Interviewer: The target is the ribonuclease VapC from an unclassified Methanothrix, or possibly one domain of it: MIVIDTSVLIDALHRKEAALRKIRELEMKGETLCTTQINVLELYKGAYSPSKSEAALEKVKKLLKAFVVLTIDEDACDIFGELSPELRRRGEAIGDFDELIASIALANEAAILSGDSHFRRVPGLKAVLL

The starting binder is an antibody Fv: VH: QVQLQESGPGLVAPSQSLSITCTVSGFALRDYAMNWVRQPPGKGLEWLGMIWPRGRTSYNSALKSRLSISKDNSKSQVFLKMNSLHTDDTARYYCARYSFLGMEYWGQGTTLTVSS VL: DIVLTQSPASLSASVGETVTITCRASGNIDGWLAWYQQKQGKSPQLLVYSGKFLTDGVPSRFSGSGSGTQYSLKINSLQPEDFGSYYCQHNDYDHDTFGGGTKLEIK

Co-folded model of the target and the binder:
Amino acid sequence: MIVIDTSVLIDALHRKEAALRKIRELEMKGETLCTTQINVLELYKGAYSPSKSEAALEKVKKLLKAFVVLTIDEDACDIFGELSPELRRRGEAIGDFDELIASIALANEAAILSGDSHFRRVPGLKAVLL
Amino acid sequence: QVQLQESGPGLVAPSQSLSITCTVSGFALRDYAMNWVRQPPGKGLEWLGMIWPRGRTSYNSALKSRLSISKDNSKSQVFLKMNSLHTDDTARYYCARYSFLGMEYWGQGTTLTVSS
Amino acid sequence: DIVLTQSPASLSASVGETVTITCRASGNIDGWLAWYQQKQGKSPQLLVYSGKFLTDGVPSRFSGSGSGTQYSLKINSLQPEDFGSYYCQHNDYDHDTFGGGTKLEIK
């Protein structure tokens, strides 16, 4: 399982070659393509910025059909509760949304595909950089 | 070494049921979604449906009431079942490995003839 | 459901010619279109994904283009191995549809 981060999903929506080739490569190797509810929220926020775009929202909804959307469950809550203060204590905080995304990925034993190297700060998370 | 091979009955009477098997090798069936596509003689390709790695299915809307796709991961086999056959169901039937952006691996197909 | 209309249905051309095959969608598909080549008696092969990107090993004389509802496959300087049938395909991730096909024959 691999969680596709928001920036990579945005690049896929815009049909950027690097993002599409990487997603295809991972799928061809047998990875289940996933994302999280947090990434979905970020995509919806983007579809309303600077104002609501029905066309952008429809594109987001169609793209998400190709992905397993992972939810915030009890395991993700427990992981986040431990991870977030630990990263802050080390001066390695990556932000609440990214820490939630990482916690959901860890709860599902999934890797993450992101353009953000900050995910490498998360213990036990396999991060693939775009 | 990705290989897909379809096998089926070849000839079936109208109103009967069809079962076609796709046997795969060179990859673990549990990790990939699989498609079924048919091609009537001298005509184009028609998508029939698919099965996801965890067993969710999707079907061509026009054929959904007659189709069932299932699989056995341990035998590396995907099954297409179709009820209430018509002569219009005469075609070559392919399985293909799903990819997010298109189907790169196809079987060679098996011919089904529906005739009285 | 999206309907894909290919044109022409058949086309005759000589080696060295340039040809264009078109695919029109009944609604906006936002570049989510693939092109396949099928040689007689063979299974289809994926040539182009996302409207414009060549799969590995496809010669650069092939190019895909288009947006919205109108898409094209162009083949520059036809070679003997390029003759066969061509299909466009749209995938909205849980449903596929194919165009009616274009048969490309040697003149």

Where do they meet?

Designer: On a largely helical surface, where the target's hydrophobic L20, I23, L33, L63, A66 and F67 lie among charged residues such as R15, R21, R24, E27 and K65. Numbering is sequential along each chain, and residues without a heavy-chain or light-chain label are the target's. All structures and binding outcomes here are computed, not measured.

Interviewer: Light-chain Y49, in the framework, rests against R24, while light-chain N91, in CDR-L3, has no steady partner. Do Y49F and N91D together make the association less stable?

Designer: No, it is predicted to become more stable, and this becomes the working design. The phenylalanine meets R21 as well as R24, and the aspartate forms a salt bridge with K65. Pairing that lysine plausibly helps, but the swaps arrive together, so neither can claim the gain.

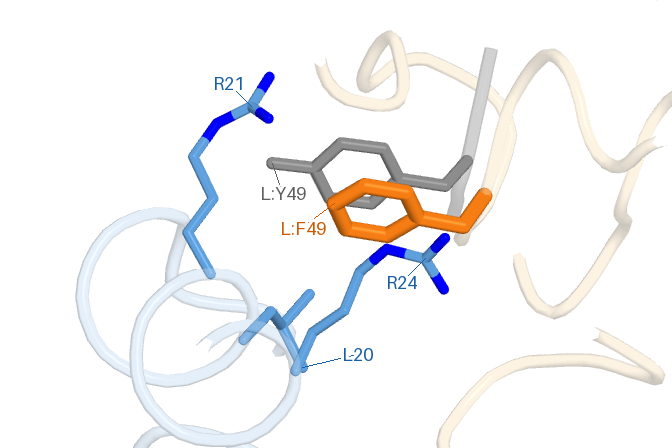
Light-chain Y49F beside target L20, R21 and R24, with the old side chain gray, the new one orange and target residues blue. In every panel, a dashed line is a polar contact in that particular model; some don't hold up in repeat predictions, and the text doesn't count them.

Interviewer: Light-chain S50, in CDR-L2, hydrogen-bonds to R15. Is binding preserved with S50D?

Designer: No, predicted binding is reduced. The aspartate gains a salt bridge to R15, but the serine's hydrogen bonds go, and heavy-chain L101 loses L20. The new charge pair may not repay those losses.

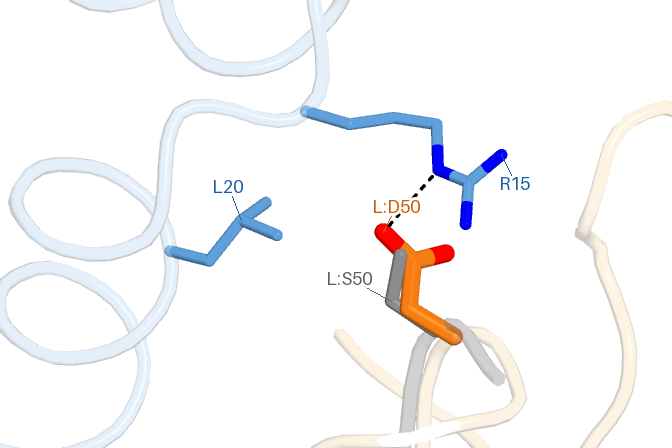
Light-chain S50D with target R15 and L20.

Interviewer: Light-chain G31, in CDR-L1, only grazes R15. Is binding stronger or weaker with G31Y?

Designer: Neither; it computes as about equal, and we keep glycine. The tyrosine also just brushes R15, so its bulk apparently finds little to do.

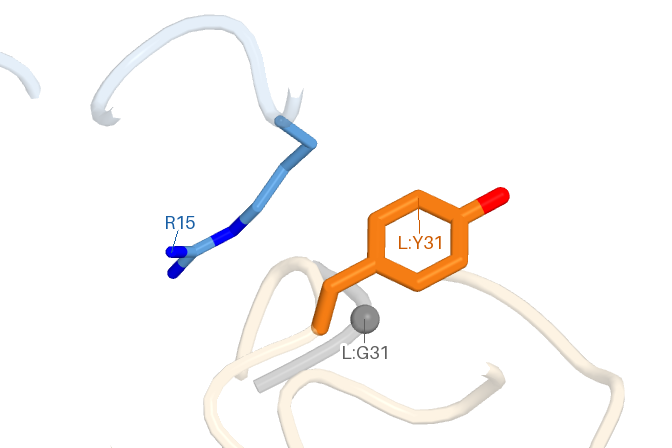
Light-chain G31Y with target R15.

Interviewer: Heavy-chain L101, in CDR-H3, leans on L20. Does L101F destabilize the complex?

Designer: No, the modelled complex is more stable, and the swap joins the working design. The ring spans L20, I23 and R24, probably covering more nonpolar surface. Neighboring heavy-chain F100 shifts, gaining A12 while giving up I23, L33 and its backbone hydrogen bond to E27.

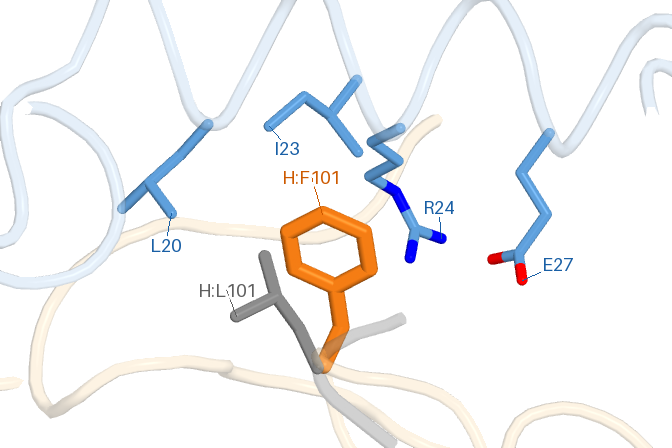
Heavy-chain L101F with target L20, I23, R24 and E27.

Interviewer: Heavy-chain R56, in CDR-H2, makes no lasting contact. Does binding survive R56K?

Designer: Yes, it is essentially preserved in the prediction. Lysine keeps the charge and doesn't engage the target either. The arginine stays.

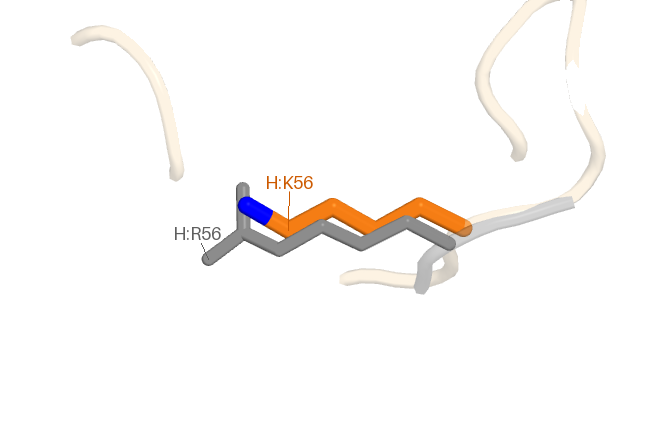
Heavy-chain R56K, with no target residue near enough to draw.

Interviewer: Heavy-chain F101 lies across L20, I23 and R24. Stronger or weaker with F101R?

Designer: Much weaker, as predicted. No reliable bound arrangement emerges, so there are no contacts to read. Presumably a positive charge is unwelcome against hydrophobic residues and beside the target's own R24.

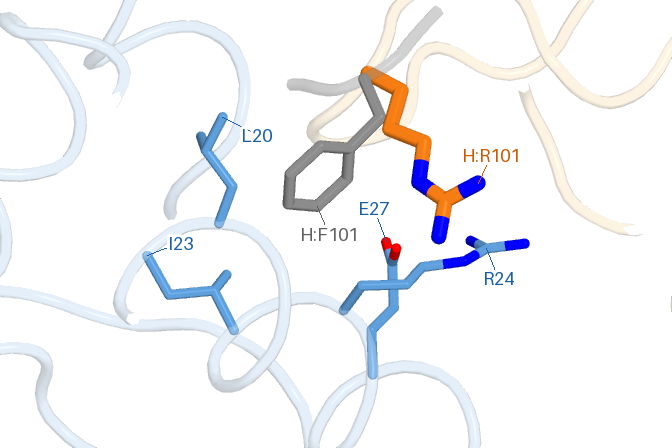
Heavy-chain F101R with target L20, I23, R24 and E27.

Interviewer: Heavy-chain S99, in CDR-H3, hydrogen-bonds to E27, light-chain G31 skims R15, and light-chain F49 contacts L20 and R24. Does combining S99G, G31Q and F49Y loosen the association?

Designer: Yes, its computed stability falls sharply. The glutamine settles against R15, but the glycine loses the bond to E27 and the tyrosine hardly reaches R24. Heavy-chain E104 also leaves M28 and sits near the like-charged E27. A rearranged CDR-H3 may be responsible, though no single swap can be blamed.

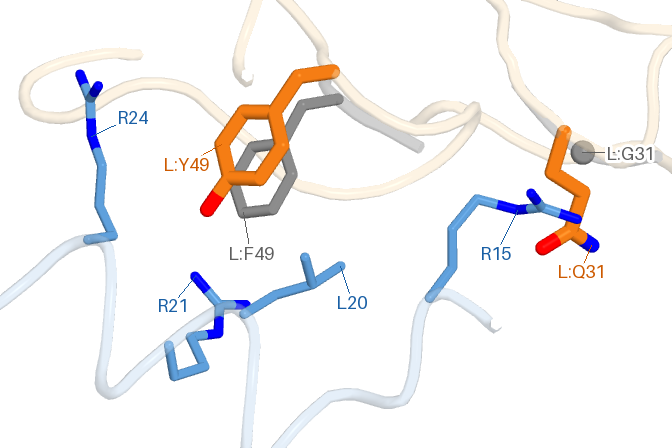
Light-chain F49Y and G31Q with target R15, L20, R21 and R24.

Interviewer: Take just heavy-chain S99G and light-chain F49Y, replacing the same partners of E27 and of L20 and R24. Is binding preserved?

Designer: No, the prediction has it reduced, though less severely. Again the serine's bond disappears, the tyrosine makes scant contact, and heavy-chain E104 approaches E27. Those changes evidently don't need the glutamine, which seems to add a cost of its own in this combination.

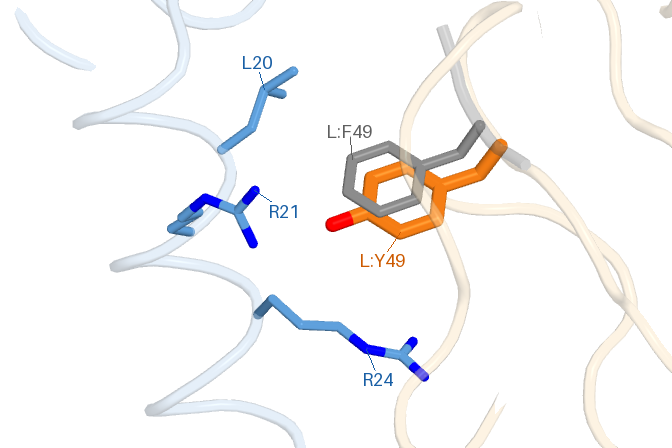
Light-chain F49Y with target L20, R21 and R24.

Interviewer: And heavy-chain S99V alone, replacing that hydrogen-bond donor to E27: stronger or weaker?

Designer: Far weaker in the model. Valine presses against E27 but cannot hydrogen-bond through its side chain. Heavy-chain M50 and Y98 both lose K65, and the latter also loses A66. I infer that a branched, nonpolar residue here disturbs how the loop sits.

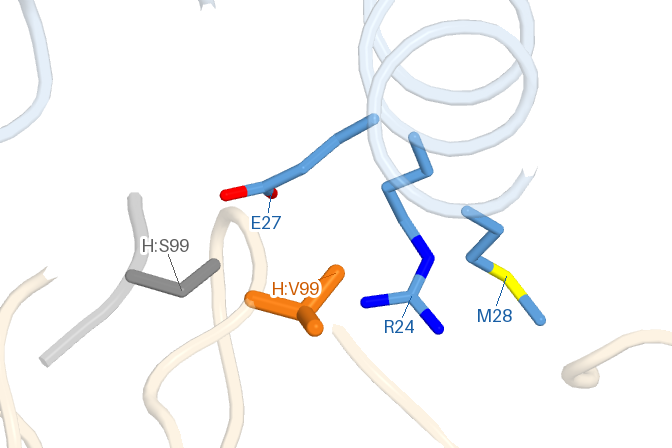
Heavy-chain S99V with target R24, E27 and M28.

Interviewer: Heavy-chain A33, in CDR-H1, scarcely reaches K65. Heavy-chain F101 covers L20, I23 and R24, and light-chain F49 meets L20 and R24. Do A33V, F101L and F49Y make the association less stable?

Designer: No, it is predicted to be more stable, and all three enter the working design. Valine nestles against K65, while the restored leucine and tyrosine keep L20 and R24 respectively. Heavy-chain F100 regains I23 and engages R24, including a backbone hydrogen bond. Valine may fill a gap beside the lysine's hydrocarbon stem, but its contribution isn't isolated.

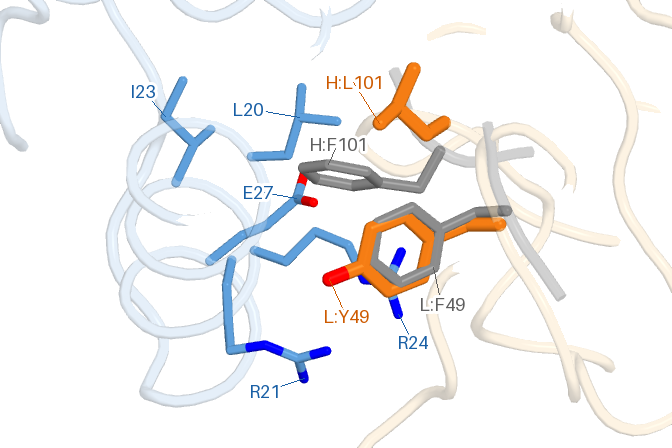
Heavy-chain F101L and light-chain F49Y with target L20, R21, I23, R24 and E27.

Interviewer: Heavy-chain S99 now only brushes E27 and M28, and light-chain F53, in CDR-L2, lies on E17 and L20. Is binding preserved with S99T and F53R?

Designer: No, it is expected to drop. The arginine keeps L20, forms a salt bridge with E17 and hydrogen-bonds to the R15 backbone, while threonine makes only glancing contacts. But heavy-chain R97 loses its salt bridge to E27, and heavy-chain F100 its backbone bond to R24. Branching may again unsettle the loop, although either swap could be responsible.

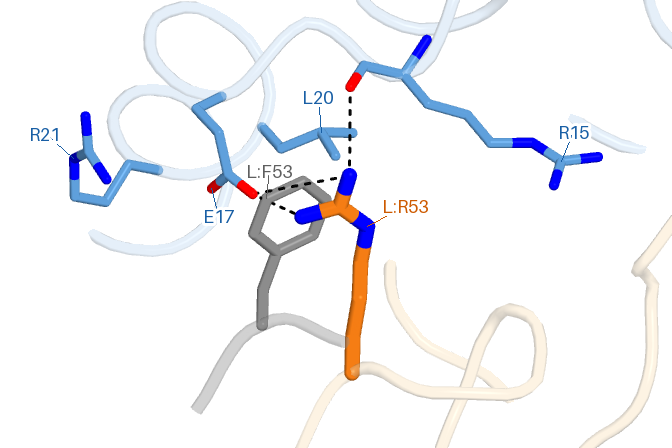
Light-chain F53R with target R15, E17, L20 and R21.

Interviewer: Heavy-chain E104, in CDR-H3, pairs with R24 and touches M28, while light-chain D56, in CDR-L2, pairs with R21. Stronger or weaker with E104Y and D56N?

Designer: Weaker, by prediction. Both new residues contact M28, heavy-chain Y105 loses it, and both salt bridges vanish. Neutral side chains seem a poor exchange for acids facing these arginines, though the cost can't be divided between them.

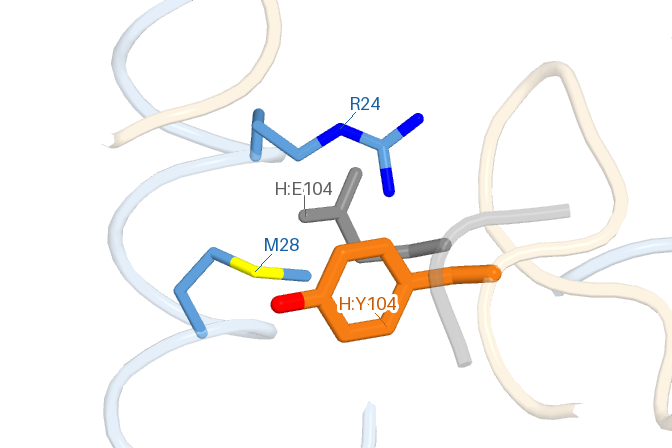
Heavy-chain E104Y with target R24 and M28.

Interviewer: Heavy-chain F100 sits among L20, I23, R24, L33, L63, A66 and F67, with backbone hydrogen bonds to R24 and E27. Does F100Y destabilize the association?

Designer: Yes, predicted stability falls greatly, and the model finds no trustworthy placement. Tyrosine adds only a hydroxyl, but a snug hydrophobic pocket probably offers that group neither room nor a partner.

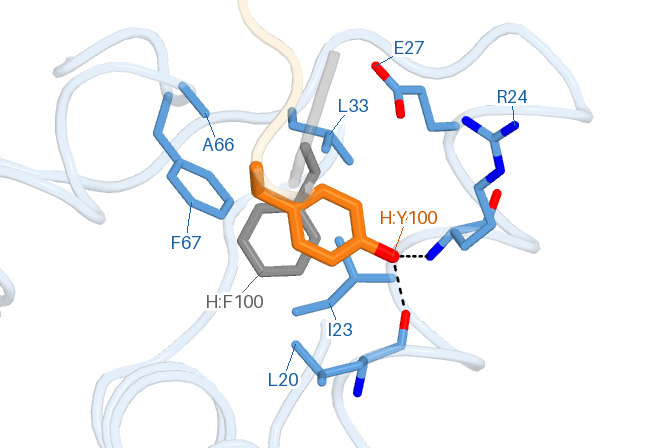
Heavy-chain F100Y with target L20, I23, R24, E27, L33, A66 and F67.

Interviewer: Heavy-chain W52, in CDR-H2, rests on K65. Is binding preserved when W52F accompanies that same pocket swap, heavy-chain F100Y?

Designer: No, computed binding is greatly reduced. The smaller ring still meets K65. The tyrosine retains L20, I23 and F67 but loses the rest of the pocket and the backbone bonds. Since F100Y is so costly alone, this says little about W52F.

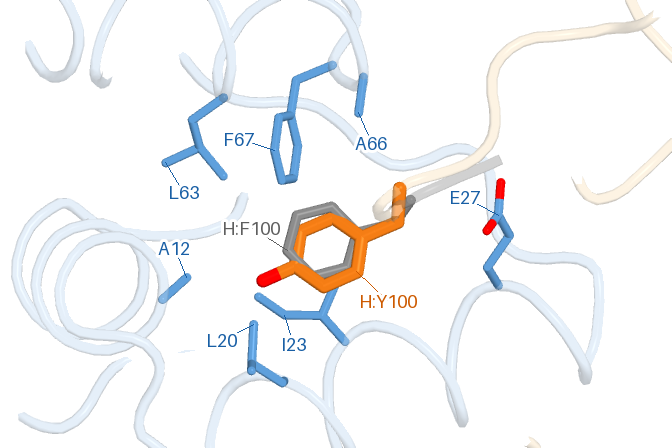
Heavy-chain F100Y with target A12, L20, I23, E27, L63, A66 and F67.

Interviewer: Heavy-chain Y98, in CDR-H3, lies against K65 and A66, and heavy-chain E104 holds R24 and M28. Stronger or weaker with Y98G and E104Q?

Designer: Predicted to be far weaker. Glycine has no steady contact, and glutamine keeps M28 but offers R24 a hydrogen bond in place of a salt bridge. Lost packing, lost charge and a more flexible loop could all contribute.

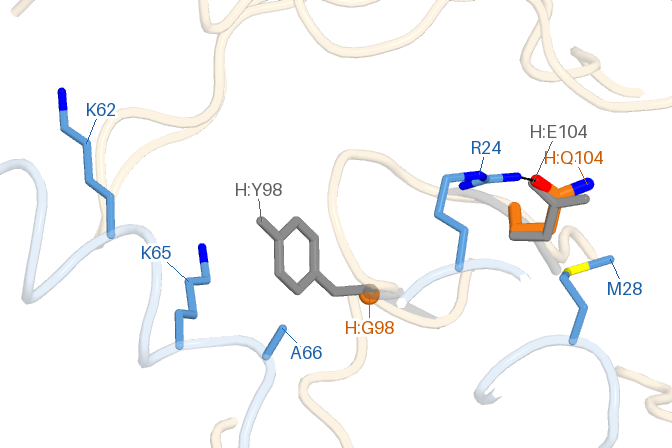
Heavy-chain E104Q and Y98G with target R24, M28, K62, K65 and A66.

Interviewer: Which design comes out best overall?

Designer: The working design from the A33V, F101L and F49Y variant. With those reversions, it differs from the start only by heavy-chain A33V and light-chain N91D, both facing K65. Its predicted binding is far better than the start's, and its interface is modelled confidently.

Its sequence is: VH: QVQLQESGPGLVAPSQSLSITCTVSGFALRDYVMNWVRQPPGKGLEWLGMIWPRGRTSYNSALKSRLSISKDNSKSQVFLKMNSLHTDDTARYYCARYSFLGMEYWGQGTTLTVSS VL: DIVLTQSPASLSASVGETVTITCRASGNIDGWLAWYQQKQGKSPQLLVYSGKFLTDGVPSRFSGSGSGTQYSLKINSLQPEDFGSYYCQHDDYDHDTFGGGTKLEIK

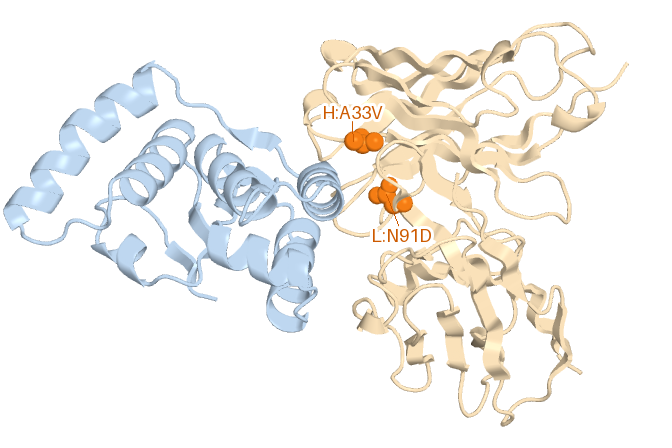
The final complex, with the target pale blue, the binder pale orange and side chains that differ from the start as orange spheres.

Interviewer: So what does this target want from a binder?

Designer: The predictions favor phenylalanine at heavy-chain 100, filling the hydrophobic pocket, with leucine or phenylalanine at heavy-chain 101 over L20. They favor enclosing K65 with heavy-chain V33, M50, W52 and Y98, and pairing its charge with light-chain D91. Around the rim, the favored design uses opposite charges: heavy-chain E104 for R24, heavy-chain R97 for E27, light-chain D56 for R21 and light-chain D30 for K59.

Keep serine at heavy-chain 99, since every variant replacing it has weaker predicted binding, though only valine appears alone. Avoid tyrosine at heavy-chain 100, arginine at heavy-chain 101, and combinations that strip the acids facing R21 and R24 or the ring at heavy-chain 98. And judge a new salt bridge by what it displaces: light-chain S50D gains one, yet is predicted to bind less well.